# Mutating a minibinder against a ComFB family protein

The target was a late competence development ComFB family protein from a Clostridiaceae bacterium, possibly a single domain of it.

Target sequence: MYHLKNSNEDIVSELTDRYMAEVEMCRCDKCRLDVIAYALNQLPAAYVVTRKGELFASIDATFLQNRADAVSAVTKGVKLVSQSPKHD

Starting binder sequence: SIEALKDLKKFLEKKKKEVDSRSSDDIIDETIDELDELIDEFKDDKKIRKSLKTMKRILKKAKKDNAEKMELKDLLQLFIEHTQKIIDSQ

Modelled complex:
Amino acid sequence: MYHLKNSNEDIVSELTDRYMAEVEMCRCDKCRLDVIAYALNQLPAAYVVTRKGELFASIDATFLQNRADAVSAVTKGVKLVSQSPKHD
Amino acid sequence: SIEALKDLKKFLEKKKKEVDSRSSDDIIDETIDELDELIDEFKDDKKIRKSLKTMKRILKKAKKDNAEKMELKDLLQLFIEHTQKIIDSQ
Repeated sequence: MYHLKNSNEDIVSELTDRYMAEVEMCRCDKCRLDVIAYALNQLPAAYVVTRKGELFASIDATFLQNRADAVSAVTKGVKLVSQSPKHD
Repeated sequence: SIEALKDLKKFLEKKKKEVDSRSSDDIIDETIDELDELIDEFKDDKKIRKSLKTMKRILKKAKKDNAEKMELKDLLQLFIEHTQKIIDSQ
């Protein structure tokens, strides 16, 4: 069975949780989602079609570049949200 | 050789530990120099060479963009993990 997935969502969520644990900032659900949303909107859509159990070429240089782009996007999102939280 | 990749991993781990106490430009420049040596060593392995060149390109962009130390540490960690995956695939 094939699945359609935006490959950035898991990467961005993981990075966001790590960065927010290391930075002095509000960690409420709204601030977390604001960081994730900012980062996803900075990245080009990365939809992939996968099969259950399919091992991706995680050593591929494209995978490396995609993760580096996510690091930069999350770093910017954390900085912006930490300076101007918009929680209710 | 797999030993050159293990040496790269150790080099990257050392540079990551140095980020908070040294100039980011120096860390980046030294890492690029090490990558250039390895690119020459792996000239016959297209996939490994492409990964090394991609690491170099990422570092050049980080230097141009004045990436913060937290970002540089995470990029180095990403390179460590990718290098280990290449080692495991051998």

All structures and outcomes here came from computed predictions, and no affinity was measured.

## 1. Position 82

The first mutant had valine in place of His82, a residue on the binder's fourth helix that hydrogen-bonded to the backbone of target Ile59 and lay against Ile59 and Leu64. Introducing valine lowered the predicted affinity, and the starting binder remained the working design.

Val82 touched target Ile59, Phe63 and Leu64, but the backbone hydrogen bond disappeared, as did one between binder Glu71 and target Ser72. A small branched side chain may have been a poor substitute for a ring here.

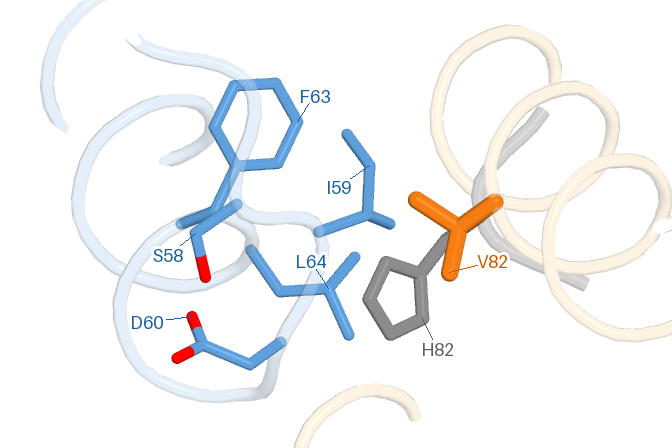
Valine in place of binder His82 near target Ile59, Phe63 and Leu64, with the old side chain gray, the new one orange and target residues blue. Here and below, any dashes link polar atoms that lie close in one sampled model; only those that persist from model to model count as bonds in the text.

## 2. Positions 58, 70 and 78

This mutant combined leucine in place of Ile58, histidine in place of Met70 and threonine in place of Leu78. Ile58, on the third helix, had touched target Gln65 and Ala68. On the fourth, Met70 had met target Tyr19 and Val23, and Leu78 target Arg67 and Ala68. Following these mutations, the binder was predicted to bind more weakly, and none was kept.

Leu58 added target Leu64, His70 hydrogen-bonded to target Thr75, and Thr78 left target Ala68 for Phe63 and Leu64. Binder Glu71 lost target Ser72. Small, polar threonine may have covered this surface poorly, but no single mutation could be blamed.

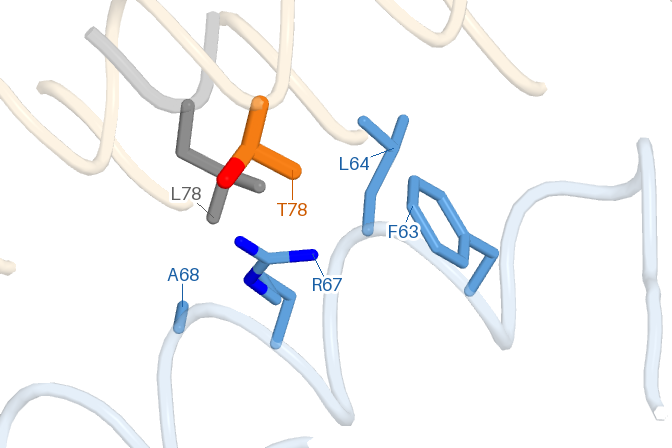
Threonine in place of binder Leu78, with target Phe63, Leu64, Arg67 and Ala68.

## 3. Position 70

Leucine was tried in place of Met70, which rested on target Tyr19 and Val23. Set against the working design, this mutant was an equivalent binder in the prediction and was not adopted.

Leu70 only grazed target Tyr19, Glu22 and Val23, suggesting that methionine's closer packing contributed little.

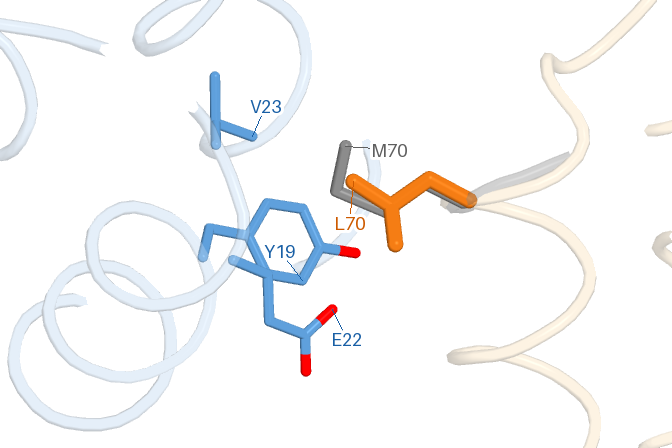
Leucine in place of binder Met70, with target Tyr19, Glu22 and Val23.

## 4. Position 82

Phenylalanine went in place of His82, the hydrogen-bond partner of the target's Ile59 backbone. Versus the working design, the mutant was predicted to be about as good a binder, and histidine stayed.

Phe82 lay against target Ile59, Asp60 and Leu64 without the hydrogen bond. Since valine had cost predicted affinity and phenylalanine had not, a ring's size and shape perhaps mattered more than the bond itself.

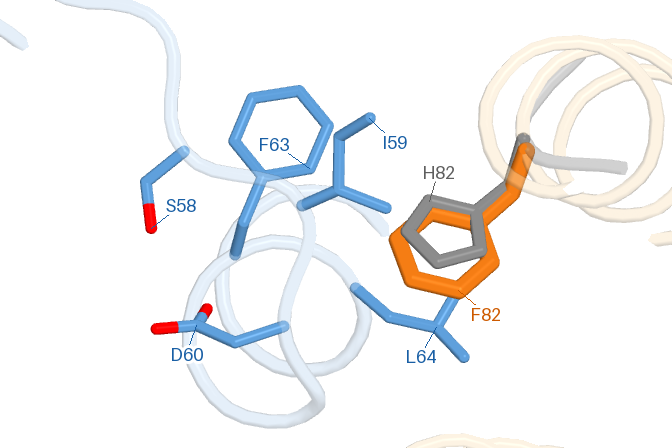
Phenylalanine in place of binder His82, with target Ile59, Asp60 and Leu64.

## 5. Positions 58, 68 and 85

The mutations were proline in place of Ile58, aspartate in place of Glu68 and glutamate in place of Lys85. Ile58 had contacted target Gln65 and Ala68, the loop residue Glu68 had formed a salt bridge with target Lys79, and Lys85 had touched target Ile59. Introducing all three sharply lowered the predicted affinity, so they were discarded.

The mutant could not be placed reliably on the target. Proline lacks the backbone NH needed within a helix and may have distorted the third one, although the shortened acid or the reversed charge could also have contributed.

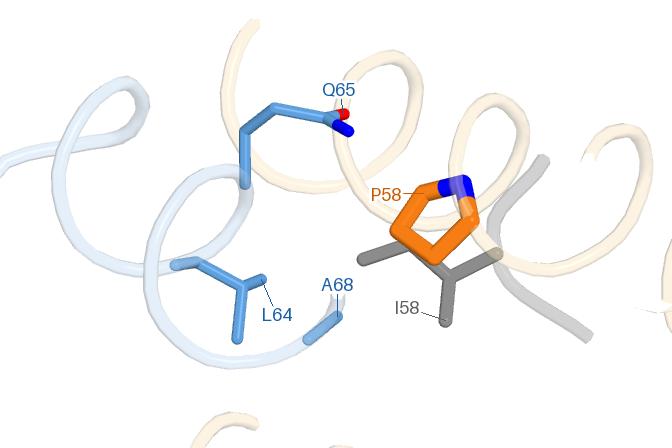
Proline in place of binder Ile58, with target Leu64, Gln65 and Ala68.

## 6. Position 89

Tryptophan was put in place of Ser89, which sat at the end of the fourth helix and just brushed target Ile59. Following this mutation, the binder was predicted to bind about as strongly as before, and the working design stood.

Trp89 spread across target Leu55, Phe56 and Ile59. The contacts did not explain why this extra hydrophobic coverage brought no gain.

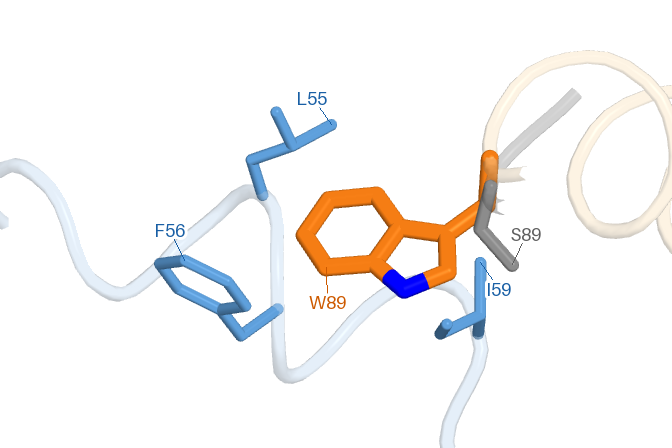
Tryptophan in place of binder Ser89, with target Leu55, Phe56 and Ile59.

## 7. Position 70

This mutant carried lysine in place of Met70, the neighbor of target Tyr19 and Val23. Compared with the working design, it was modelled as an equivalent binder and was set aside.

Lys70 formed a salt bridge with target Glu22 instead of making methionine's contacts. Exposed ion pairs compete with water, which may be why the exchange was neutral.

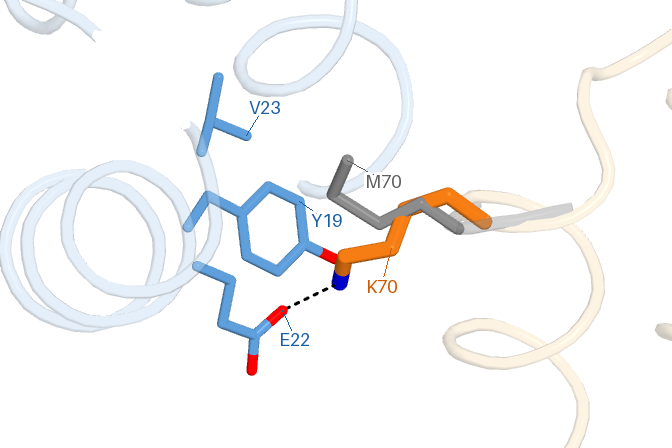
Lysine in place of binder Met70, with target Tyr19, Glu22 and Val23.

## 8. Positions 34, 50 and 86

Valine in place of Glu34 came with aspartate in place of Lys50 and leucine in place of Ile86. Glu34, on the second helix, had no consistent target contact. Lys50, on the third, lay against target Ala61, and Ile86, on the fourth, skimmed target Ile59. Versus the working design, the mutant was expected to bind about equally well, and it was not retained.

Val34 likewise found no lasting partner, Asp50 hardly reached target Ala61, and Leu86 settled onto target Ile59. The changes may have been individually minor or may have cancelled out.

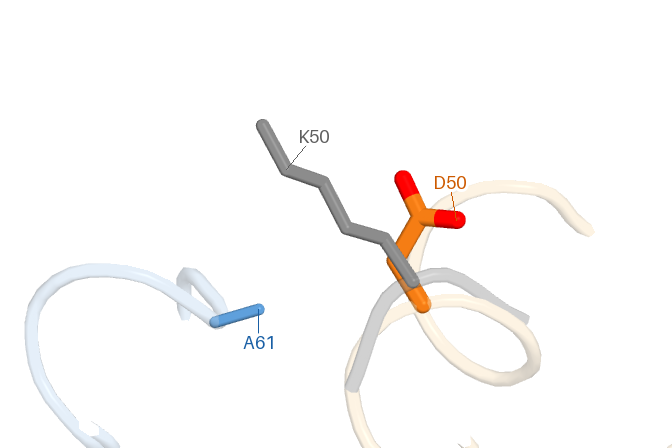
Aspartate in place of binder Lys50, with target Ala61.

## 9. Position 70

Isoleucine was tested in place of Met70, which contacted target Tyr19 and Val23. Introducing it left the predicted affinity about level, so methionine remained.

Ile70 touched target Tyr19 and Glu22, while binder Leu78 lost target Ala68. With leucine, lysine and isoleucine all tolerated, position 70 appeared undemanding.

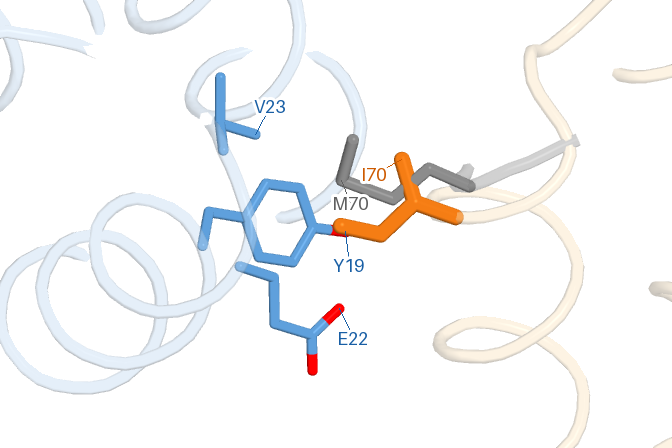
Isoleucine in place of binder Met70, with target Tyr19, Glu22 and Val23.

## 10. Position 71

Aspartate went in place of Glu71, a fourth-helix residue that touched and hydrogen-bonded to target Ser72. Following this mutation, the binder was predicted to bind more weakly, and glutamate was retained.

The prediction gave no dependable arrangement for the complex. Aspartate keeps the charge but is one methylene shorter and less suited to helices, so reach or helix stability may have suffered.

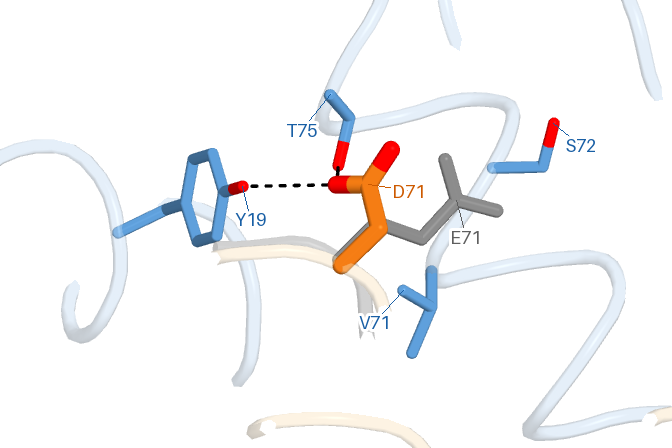
Aspartate in place of binder Glu71, with target Tyr19, Val71, Ser72 and Thr75.

## 11. Position 75

Phenylalanine was placed on the fourth helix in place of Leu75, which sat against target Ala68 and Val71. Set against the working design, the mutant was a stronger predicted binder and became the new working design.

Phe75 kept the same partners. Alanine's tiny side chain leaves room on a helix surface, and the larger ring probably filled that nonpolar space more completely.

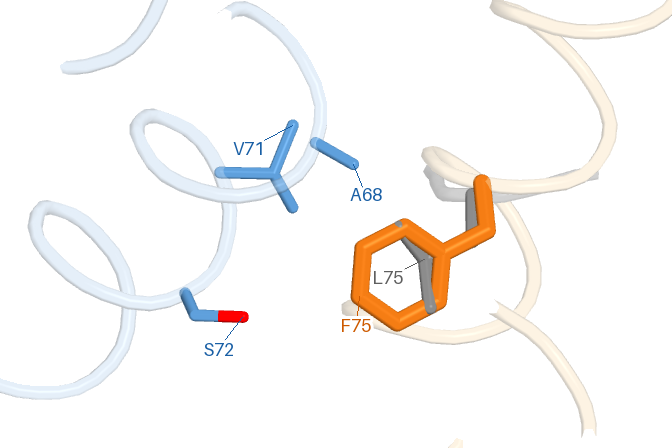
Phenylalanine in place of binder Leu75, with target Ala68, Val71 and Ser72.

## 12. Position 79

Methionine came in place of Phe79, a fourth-helix residue lying on target Leu64. Versus the working design, this mutant was predicted to be the stronger binder, and it was carried forward.

Met79 itself scarcely reached target Leu64, but binder Ile58 now did. The binder's Met70 backbone gained a hydrogen bond to target Tyr19, and binder Glu71 switched its hydrogen bond from target Ser72 to Thr75. A slimmer, flexible side chain near Phe75 may have let the helices seat better.

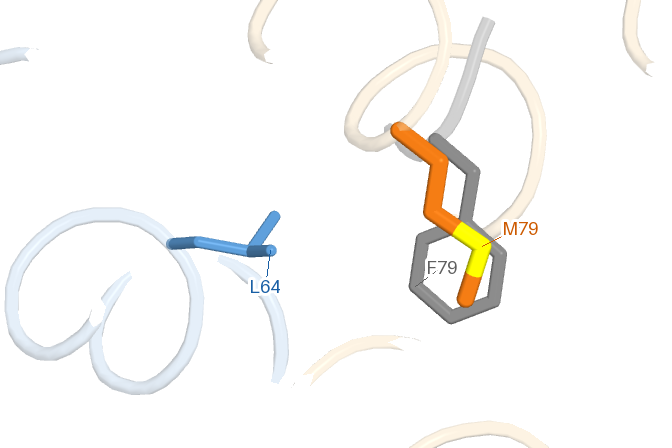
Methionine in place of binder Phe79, with target Leu64.

## 13. Position 47

Tyrosine was tried in place of Lys47, a third-helix residue that touched target Ile59 in the working design. Introducing it lowered the predicted affinity, and it was dropped.

Tyr47 still met target Ile59 and added hydrogen bonds to the backbone of Ile59 and Asp60. These contacts did not account for the loss, though a rigid ring may have fitted awkwardly beside the target's loop.

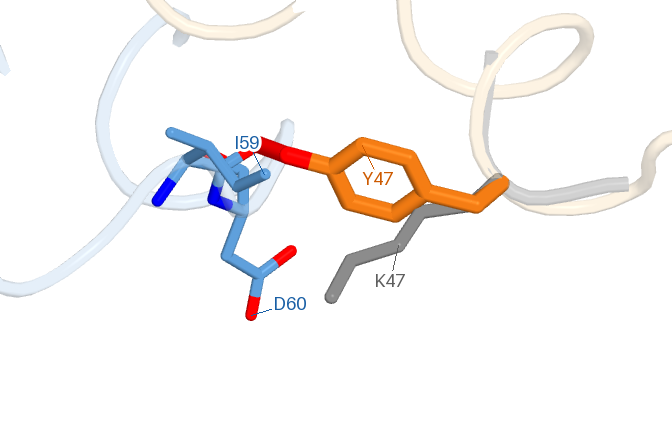
Tyrosine in place of binder Lys47, with target Ile59 and Asp60.

## 14. Position 89

This mutant had tyrosine in place of Ser89, which made only glancing contact with target Ile59. Following the mutation, predicted binding was about as strong as before, and the working design was unchanged.

Tyr89 rested on target Ile59. As with tryptophan, a ring at the helix end seemed to add little by itself.

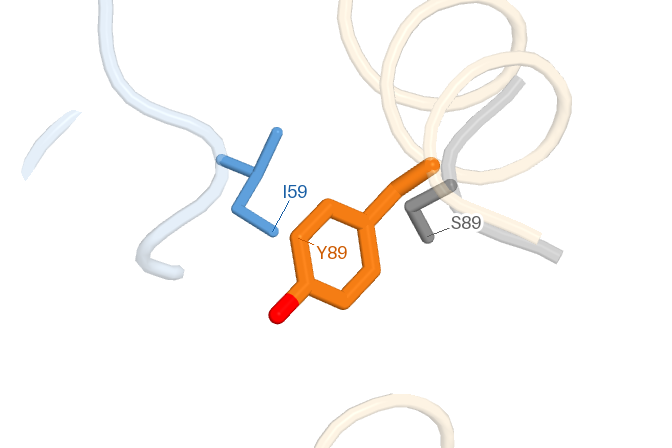
Tyrosine in place of binder Ser89, with target Ile59.

## 15. Position 47

Glutamine went in place of Lys47, beside target Ile59. Against the working design, the mutant was computed to be an equivalent binder and was not taken up.

Gln47 preserved the contact. A flexible polar side chain apparently served here with or without a positive charge.

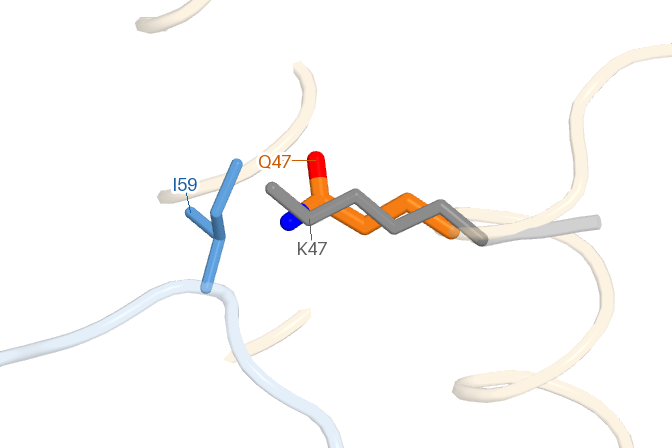
Glutamine in place of binder Lys47, with target Ile59.

## 16. Positions 47, 68 and 89

This mutant joined glutamine in place of Lys47, serine in place of Glu68 and tyrosine in place of Ser89. Lys47 touched target Ile59, Ser89 brushed it, and Glu68 by now had no persistent target contact. Versus the working design, the mutant was the stronger binder in the prediction, and all three mutations were kept.

Gln47 and Tyr89 both contacted target Ile59, as did binder Lys85, while Ser68 had no regular partner. Binder Glu71 gained target Tyr19, and binder Asp74 lost target Val71. Because Gln47 and Tyr89 had each been neutral alone, the gain may have come from the loop serine or from the combination. Serine was never tested separately.

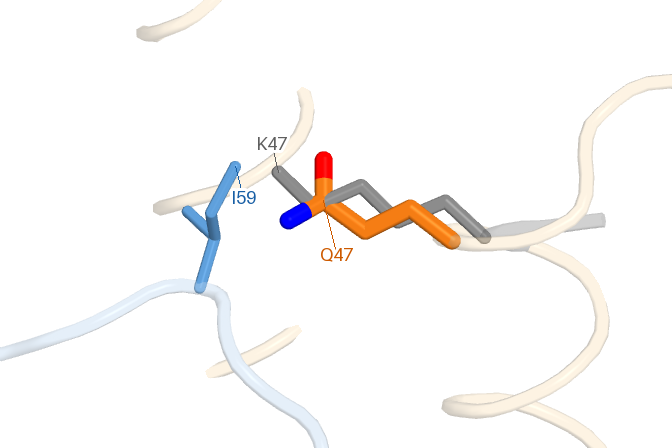
Glutamine in place of binder Lys47 in the combined mutant, with target Ile59.

## 17. Position 55

Isoleucine was put in place of Met55, which reached from the third helix to target Leu64. Introducing it reduced the predicted affinity, so methionine stayed.

Ile55 still touched target Leu64. Binder Ile58 regained target Gln65, while binder Lys85 lost target Ile59. Branching close to the backbone may have shifted the helices where methionine could flex.

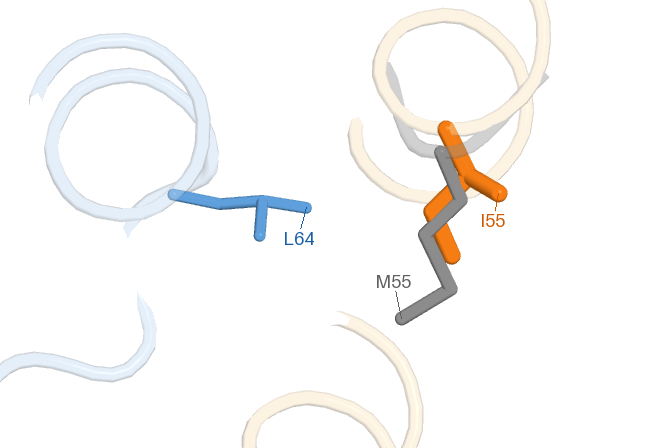
Isoleucine in place of binder Met55, with target Leu64.

## 18. Position 86

Phenylalanine was tried in place of Ile86, which now lay against target Ile59. Following this mutation, the binder was expected to bind about as strongly as before, and isoleucine was kept.

Phe86 touched the same residue, suggesting that extra bulk had little more to cover.

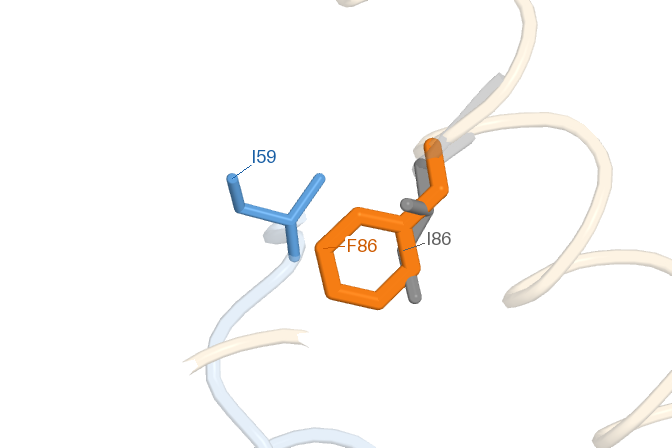
Phenylalanine in place of binder Ile86, with target Ile59.

## What the predictions favored

The best design overall was mutant 16, which differed from the start by Gln47, Ser68, Phe75, Met79 and Tyr89. It was predicted to bind far more strongly than the starting binder, and its interface was modelled with confidence.

Final binder sequence: SIEALKDLKKFLEKKKKEVDSRSSDDIIDETIDELDELIDEFKDDKQIRKSLKTMKRILKKAKKDNASKMELKDFLQLMIEHTQKIIDYQ

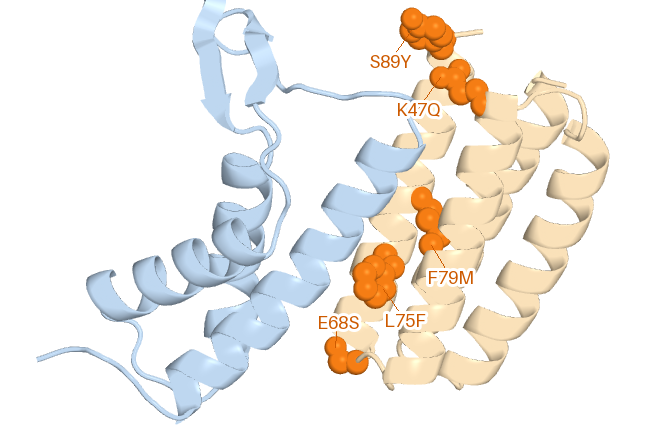
The final complex, with the target pale blue, the binder pale orange and side chains that differ from the start as orange spheres.

The predictions favored nonpolar side chains over the target's helical patch of Leu64, Ala68 and Val71, covered by binder Met55, Ile58, Phe75 and Leu78. An aromatic ring suited position 75, while flexible methionine did better than isoleucine at 55 and, with Phe75 present, better than phenylalanine at 79.

Around target Tyr19, the modelled interface was more polar. Binder Glu71 hydrogen-bonded to target Thr75, and binder Asp74, which was never varied, bonded to target Tyr19 and formed a salt bridge with Arg18. Binder position 70 accepted several side chains.

At the target's Ile59 loop, the predictions favored a ring at binder position 82 and flexible lysine or glutamine at 47. Aromatics at 86 or 89 were tolerated but brought no gain alone. The mutations to avoid were valine at 82, aspartate at 71, tyrosine at 47 and isoleucine at 55. Proline at 58 and threonine at 78 were also suspect, though each was seen only alongside other mutations.